# Side-chain substitutions in a minibinder for RuvA

The target is the Holliday junction branch migration protein RuvA from Bifidobacterium, possibly just one domain of it: MISTLTGRVESVEASSAVIEVHGVGYEVRMAAADLAALHAGQETHVFTSLTISQDAITLFGFLSPASKRMFLQLQKVSGIGPKVALSLLSTLPPGPSGQGRRGRRHGGIVQGSGPGQKRRTEDHP

The starting design is a 92-residue helical minibinder: DEEEEEEEEELEQLRNFIKGARKLFPDFDPIETLREVYEKVKDLKTPEERQEKIKELKKKEPDPKGKELLAVIRAFFAIFGVDIVEKFLEAQ

Backbone model:
Amino acid sequence: MISTLTGRVESVEASSAVIEVHGVGYEVRMAAADLAALHAGQETHVFTSLTISQDAITLFGFLSPASKRMFLQLQKVSGIGPKVALSLLSTLPPGPSGQGRRGRRHGGIVQGSGPGQKRRTEDHP
Amino acid sequence: DEEEEEEEEELEQLRNFIKGARKLFPDFDPIETLREVYEKVKDLKTPEERQEKIKELKKKEPDPKGKELLAVIRAFFAIFGVDIVEKFLEAQ
């Protein structure tokens, strides 16, 4: 449903950030490493996963599509919920803006041809 | 070699996930749990059989935190495959 948000970081808290998009503030739960990379006032593009339950509507956010894909893959296993998945993702480096590479769309665990920054080669114009 | 670089990246990701598992489950040893599970699934022929075996081990685990760790271990087999898990354990 909601797959991305592009807007201004309104606030950053311990477990979430508020992303303002056209006057609407979206609370987005994110890994601690990703939150550490955000600052209020910054423009950002966040990849999201919407979870709807009987008790809550929660947005989870990621700075890369690979991180979102891993979040979803971890939860395919019964007994892993979003809190555990997000905690495991906090052990990985922050999203790609920290590396300065390109917008490659291969997750680090999916296939071999798209794992993070290696050399300067490949399809990274 | 490019296949070796990709393997090294997967090993690094698994290494980091193990660090996370140590923080999430301080009363358990995630490497020894991973090794015990590996020994029980290494001779099964398909990923599906390995997944079902780990699911059975999780059902038998009495400690809720132990069940959660086994779910995480099950995810490691699903994401990285038995070959990466084997190589990780060999390096320990």

The site combines helical target residues (M70, Q73, L74, V84 and S87 to S90) with loop residues (V77 to I80 and T91 to P93). The binder meets it mainly through helices 1 and 4. Every structure and outcome here is a model's prediction, untested by experiment.

Substitutions are always in the binder. Each variant is built on and compared with the working design, the best so far.

## E6Y and L24I

Problem: What do E6Y and L24I do in helix 1?

Solution: The pair is predicted to be neutral and is not kept. I24 packs against target S87 and L88 just as its isomer leucine does. The pose shifts and Y6 gains packing and a hydrogen bond with target R101, to no net benefit.

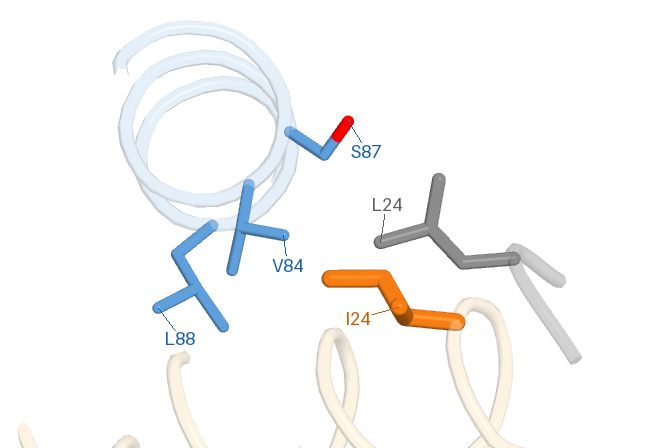
L24I beside target V84, S87 and L88, with the old side chain gray, the new one orange and target residues blue. Here and below, any dashes link polar atoms that lie close in one sampled model; only those that persist from model to model count as bonds in the text.

## E9R, E68L and F80L

Problem: How does the binder take E9R in helix 1 with E68L and F80L in helix 4?

Solution: Computed binding falls sharply. Beforehand, E68 only grazes target G79 and V84, and the other two lack steady contacts. The variant has no reliable pose, leaving the cause unclear.

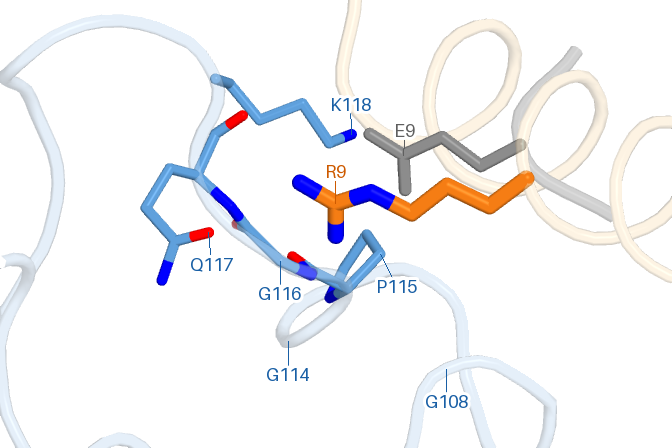
E9R overlaid on the earlier pose, near target G114 to K118.

## E9R, E68H and F80V

Problem: What if E9R comes with E68H and F80V instead?

Solution: This too is far inferior by the score, with no dependable pose. Both variants reverse the charge at 9 and remove the ring at 80, so either could be responsible.

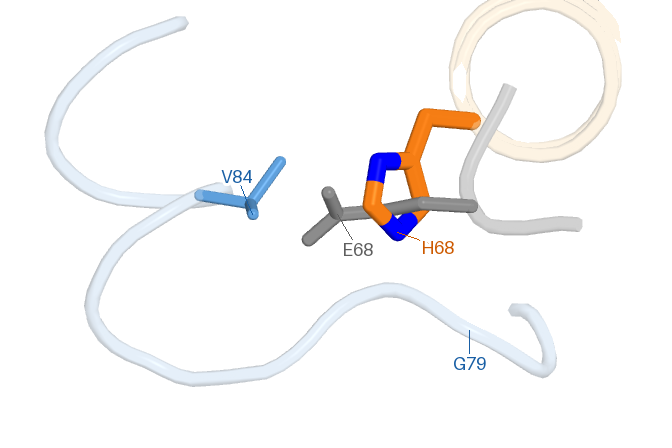
E68H with target G79 and V84.

## E12T and F17L

Problem: What follows from E12T and F17L in helix 1?

Solution: Computed binding goes up, and this becomes the working design. In a shifted pose, L17 keeps phenylalanine's contacts with target M70 and L88 but gives up L92. A smaller hydrophobic side chain may seat better here, though T12, which like E12 has no steady contact, could contribute indirectly.

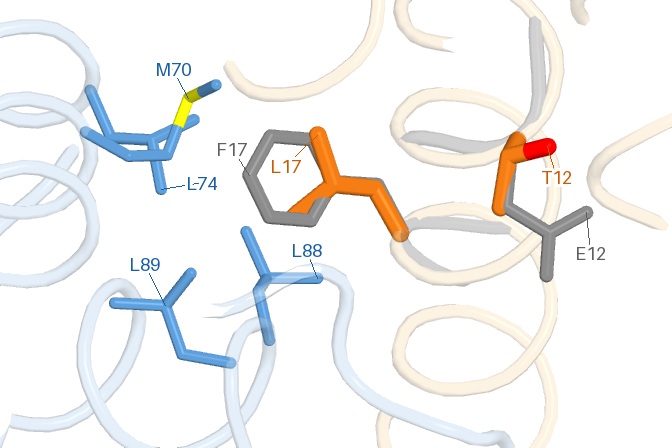
F17L and E12T, with the old binder overlaid on the new pose, near target M70, L74, L88 and L89.

## E6N, A71Y and R74Q

Problem: How does E6N fare with A71Y and R74Q in helix 4?

Solution: The set is predicted to be strongly deleterious. A71 rests against target G79, whereas Y71 meets S78. Position 74 loses target V77, binder V72 loses target I80, and position 6 stays out of contact. The tyrosine ring may be too large to lie close to this loop.

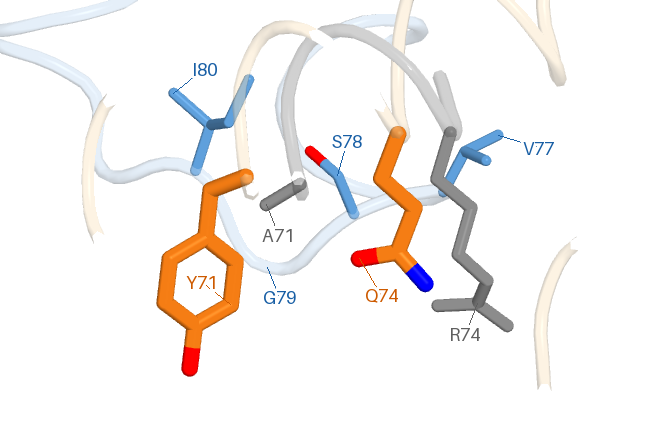
A71Y and R74Q beside target V77 to I80.

## E6Q, Q13E and N16L

Problem: Does helix 1 gain from E6Q, Q13E and N16L?

Solution: Computed binding goes down. The pose shifts, and E13 packs against target M70, which Q13 only brushes. L16 trades asparagine's faint touch on target L88 for packing on L92 and P93 and a backbone hydrogen bond to T91. Q6 makes no steady contact. These gains do not explain the decline, though placing a charge against methionine may be costly.

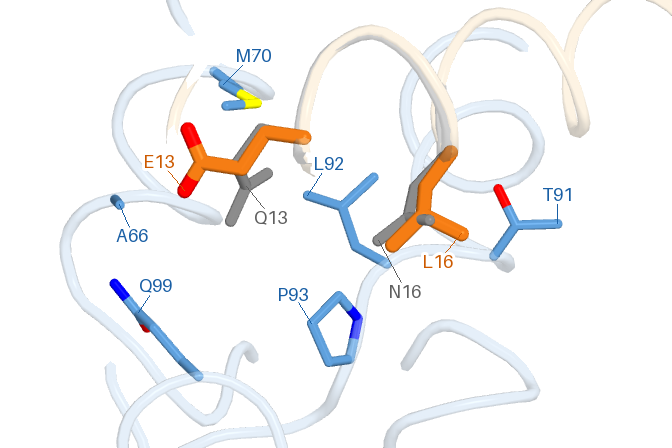
N16L and Q13E, with the old binder overlaid on the new pose, near target M70 and T91 to P93.

## Q13A and F76W

Problem: What happens with Q13A in helix 1 and F76W in helix 4?

Solution: The variant is far inferior by the score and cannot be placed reliably. In the working design, Q13 grazes target M70 and F76 lies against target L74. Tryptophan may overfill the latter space, but its effect is not isolated.

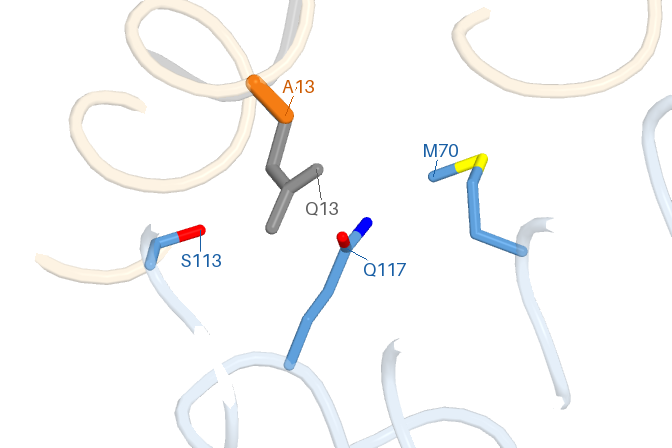
Q13A overlaid on the earlier pose, near target M70, S113 and Q117.

## E68L, R74Q and A78I

Problem: How does helix 4 respond to E68L, R74Q and A78I?

Solution: The set is predicted to be beneficial and joins the working design. Position 68 still packs against target V84, plausibly a better partner for leucine than for charged glutamate. Q74 keeps target V77, which position 78 still only skims. As the pose shifts, binder Q13 gains packing on target M70, and binder A71 on target I80. E68L and R74Q each appear in an earlier, much poorer variant, so accompanying substitutions matter.

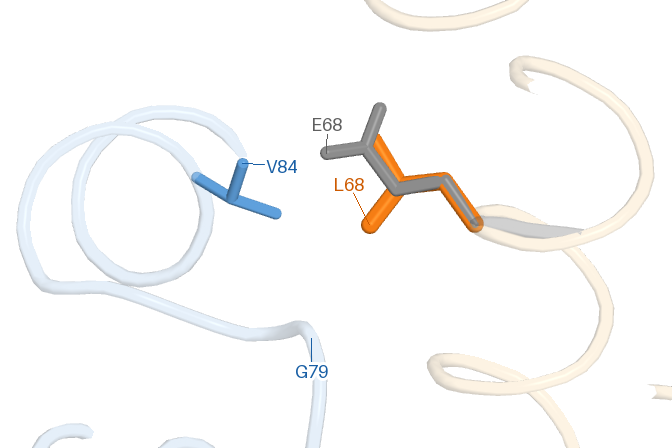
E68L, with the old binder overlaid on the new pose, beside target G79 and V84.

## E9K, N16S, L68Q and F80L

Problem: What comes of E9K and N16S in helix 1 with L68Q and F80L in helix 4?

Solution: Computed binding drops steeply. Polar Q68 merely brushes target G79 and V84, and L80 loses the contact F80 now makes with target M70. K9 has no steady partner. In the shifted pose, S16 gains target L92 and a backbone hydrogen bond to T91, and binder A71 gains target G79, but the lost hydrophobic packing seems to matter more.

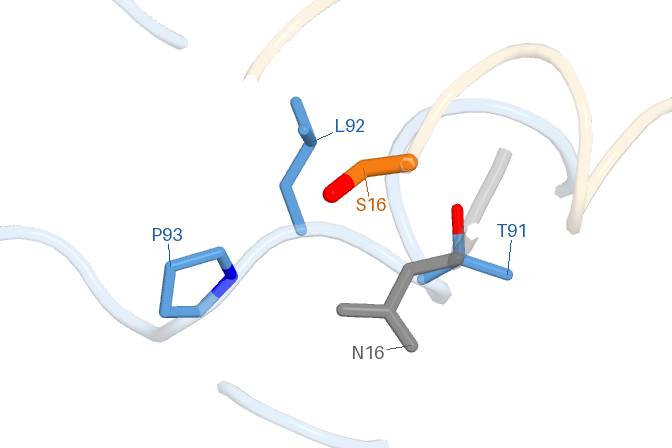
N16S beside target T91, L92 and P93.

## L17V, A21V and A75L

Problem: What is the effect of L17V and A21V in helix 1 with A75L in helix 4?

Solution: The predicted effect is severely deleterious, and no trustworthy pose emerges. Beforehand, L17 contacts target M70 and L88, A21 grazes target L88, and A75 contacts target V77. Enlarging the alanines may crowd the interface, while valine at 17 may fall short.

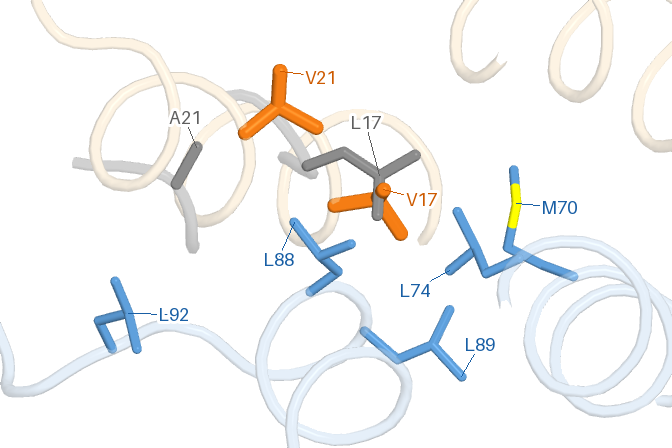
L17V and A21V near target M70, L74, L88, L89 and L92.

## K23Q, V72Y and A75V

Problem: Where does K23Q lead alongside V72Y and A75V in helix 4?

Solution: Computed binding goes far down, leaving the pose unresolved. K23 only skims target T91, but V72 sits against target I80 and L88, and A75 against target V77. Extra bulk at those two close contacts is a plausible cause.

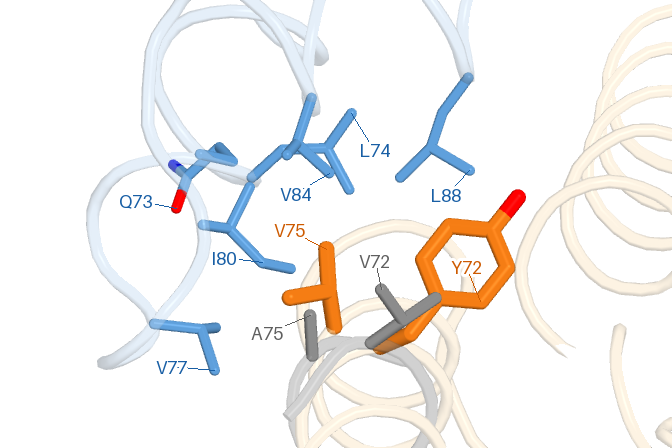
A75V and V72Y near target L74, V77, I80 and L88.

## E6M, L24T and I79V

Problem: How do E6M and L24T in helix 1 combine with I79V in helix 4?

Solution: The result is inferior by the score. T24 hydrogen-bonds to target S87 but loses L88, and V79 keeps target M70 and Q73 but loses L74. M6 has no steady contact. Binder A75 picks up target L74, while binder Q13 loses target M70. The new hydrogen bond apparently cannot repay the reduced hydrophobic reach.

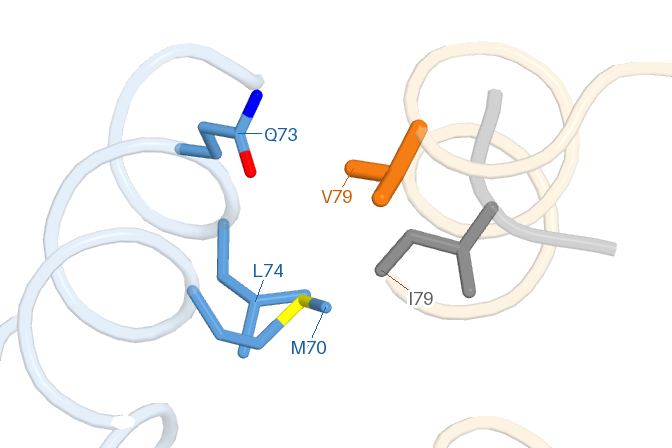
I79V beside target M70, Q73 and L74.

## N16Y, V72A, E86A and F88Y

Problem: What do N16Y in helix 1, V72A in helix 4, and E86A and F88Y in helix 5 bring?

Solution: Computed binding rises, and all four enter the working design. Where N16 only brushes target L88 and T91, Y16 packs along T91, L92 and P93, with a backbone hydrogen bond to T91. A72 keeps target L88 but releases I80, and binder A75 gains target L74. Neither helix 5 position makes steady contact. A broad ring over the loop and less bulk at 72 may both help.

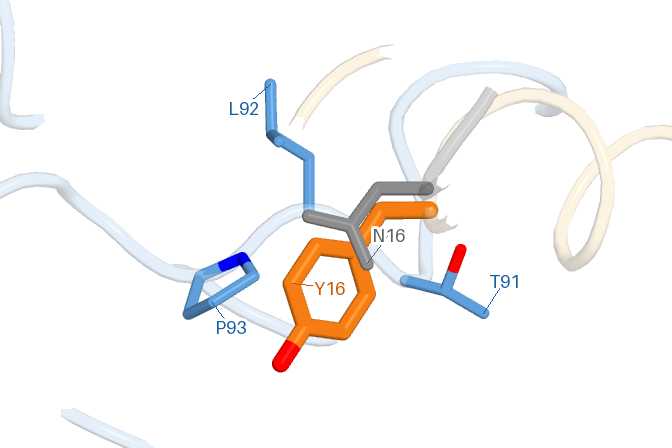
N16Y beside target T91, L92 and P93.

## K53R, D63S and K87M

Problem: Do K53R in helix 3, D63S in a loop and K87M in helix 5 matter?

Solution: Computed binding is essentially unchanged, and they are not kept. None has a steady target contact before or after. Hydrogen bonds from binder G20 to target T91 and binder K58 to target S78 disappear at little apparent cost.

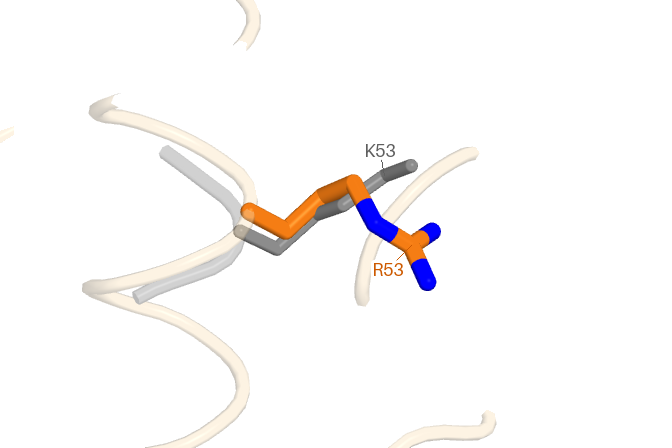
K53R, with no target residue close enough to draw.

## L24R, K58H, A72I and Q74F

Problem: How do L24R, K58H, A72I and Q74F fare across helices 1, 3 and 4?

Solution: They are predicted to be highly deleterious, with no credible pose. Beforehand, L24 contacts target S87 and L88, K58 hydrogen-bonds to the target S78 backbone, A72 meets target L88, and Q74 meets target V77. A charged arginine beside leucine is one suspect, and added bulk in helix 4 is another.

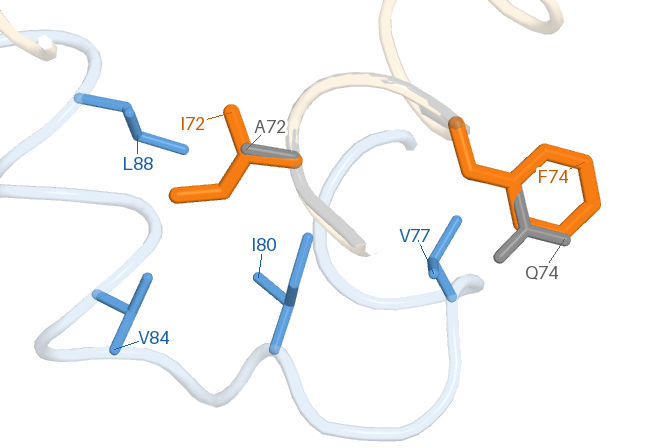
A72I and Q74F overlaid on the earlier pose, near target V77, I80, V84 and L88.

## Q13I, L17I, A21F and K58Q

Problem: What results from Q13I, L17I and A21F in helix 1 with K58Q in helix 3?

Solution: Computed binding plunges, and the pose is uncertain. The original helix 1 residues face target M70 and L88, and K58 reaches the target S78 backbone. Even a hydrophobic patch demands the right shape: isoleucine branches near the backbone, and phenylalanine may not fit at 21.

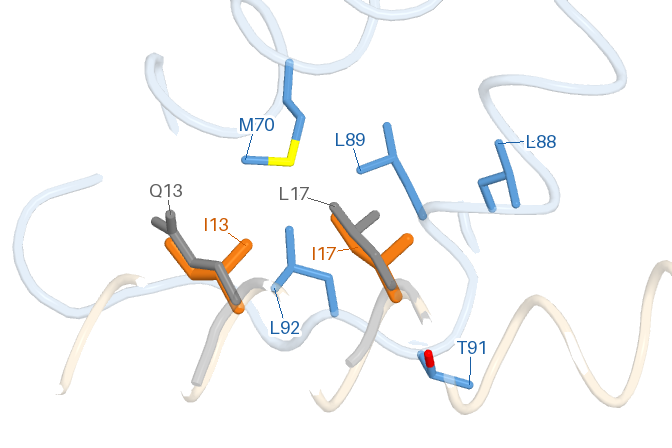
L17I and Q13I overlaid on the earlier pose, near target M70, L88 and L92.

## K19T, G20T and A71V

Problem: What do K19T and G20T in helix 1 do together with A71V in helix 4?

Solution: The variant is much inferior by the score and finds no convincing pose. In the working design, K19 packs against target T91, G20 makes a backbone hydrogen bond to it, and A71 touches target I80. Branched side chains at 20 and 71 may block this close approach.

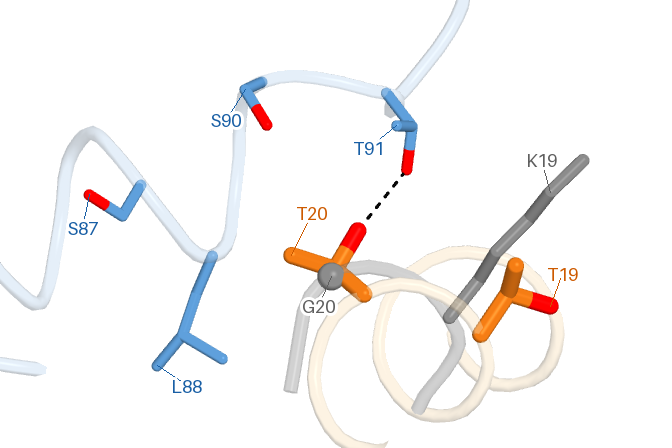
G20T and K19T near target S87, L88, S90 and T91.

## Y16N, L17F, L68M and A72V

Problem: What if Y16N, L17F and A72V restore starting residues, alongside L68M?

Solution: Computed binding goes down greatly. N16 loses target P93, and M68 only grazes target G79 and V84. The pose shifts, with binder K19 and G20 losing target T91 and binder A75 losing target L74. There are gains: F17 adds target L89 and L92, V72 regains target I80, binder A71 meets target G79, and binder E9 forms a salt bridge with target R104. Close seating may count for more than these additions.

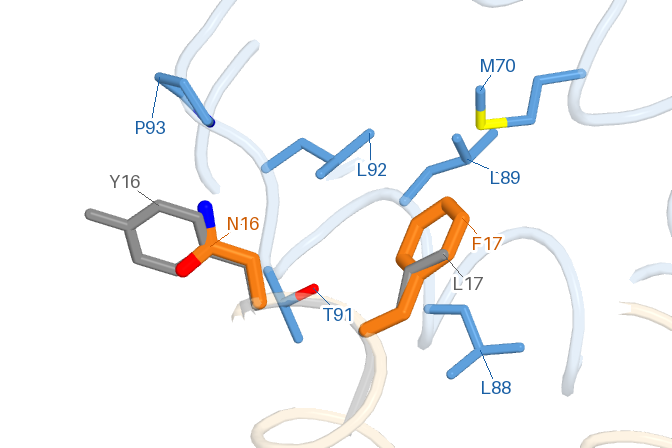
Y16N and L17F, with the old binder overlaid on the new pose, near target M70, L88 and T91 to P93.

## R22K, G66V, I78M and K87M

Problem: How does the binder respond to R22K in helix 1, G66V and I78M in helix 4, and K87M in helix 5?

Solution: The set is predicted to be very deleterious, and no reliable pose remains. Of the original residues, only I78 even brushes the target, at V77, so contacts do not explain this. Valine replacing G66 might disturb the binder's own fold.

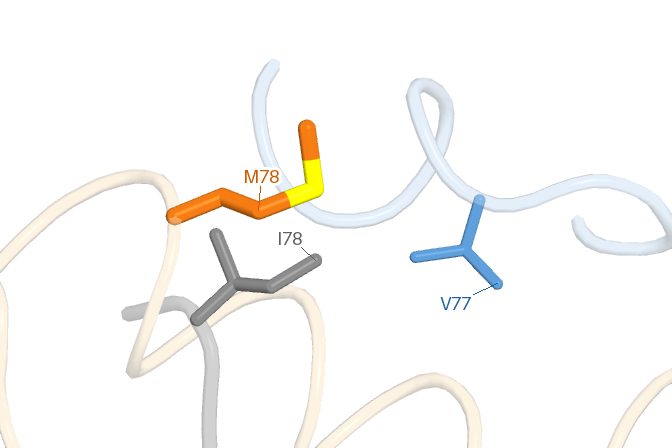
I78M overlaid on the earlier pose, beside target V77.

## The final design

The best design carries E12T, N16Y, F17L, E68L, V72A, R74Q, A78I, E86A and F88Y. Its computed binding is far above that of the start, and its interface is predicted with confidence.

Final sequence: DEEEEEEEEELTQLRYLIKGARKLFPDFDPIETLREVYEKVKDLKTPEERQEKIKELKKKEPDPKGKLLLAAIQAFFIIFGVDIVAKYLEAQ

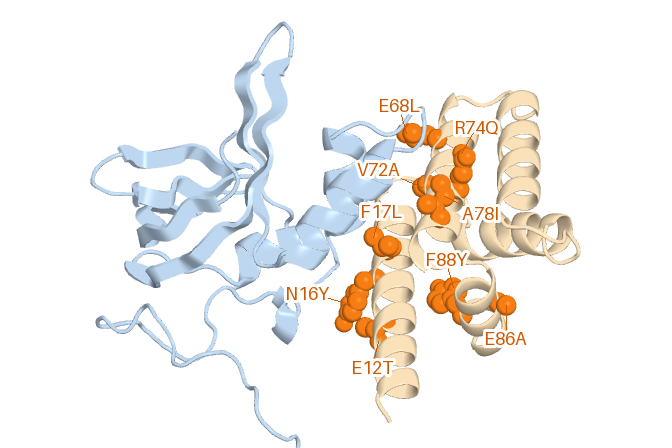
The final complex, with the target pale blue, the binder pale orange and side chains that differ from the start as orange spheres.

## What this target wants

The predictions favor hydrophobic side chains of fitted size, although every variant combines substitutions, so individual preferences are inferences. In helix 1, they favor tyrosine at 16 over target T91 to P93, leucine at 17 against target M70 and L88, and leucine or isoleucine at 24 against target S87 and L88. In helix 4, they favor leucine at 68 on target V84 and isoleucine at 79 across target M70, Q73 and L74.

Small residues appear to let the helices sit close: glycine at 20 by target T91, and alanines at 21, 71, 72 and 75 by target L88, I80, V77 and L74. Binder Q13, K19, Q74 and K58 complete the interface at target M70, T91, V77 and S78, respectively.

The predictions argue against enlarging the small positions, shortening 79, putting polar residues at 24 or 68, or replacing F80. An added hydrogen bond or salt bridge is no assurance of better computed binding when packing at the main site is lost.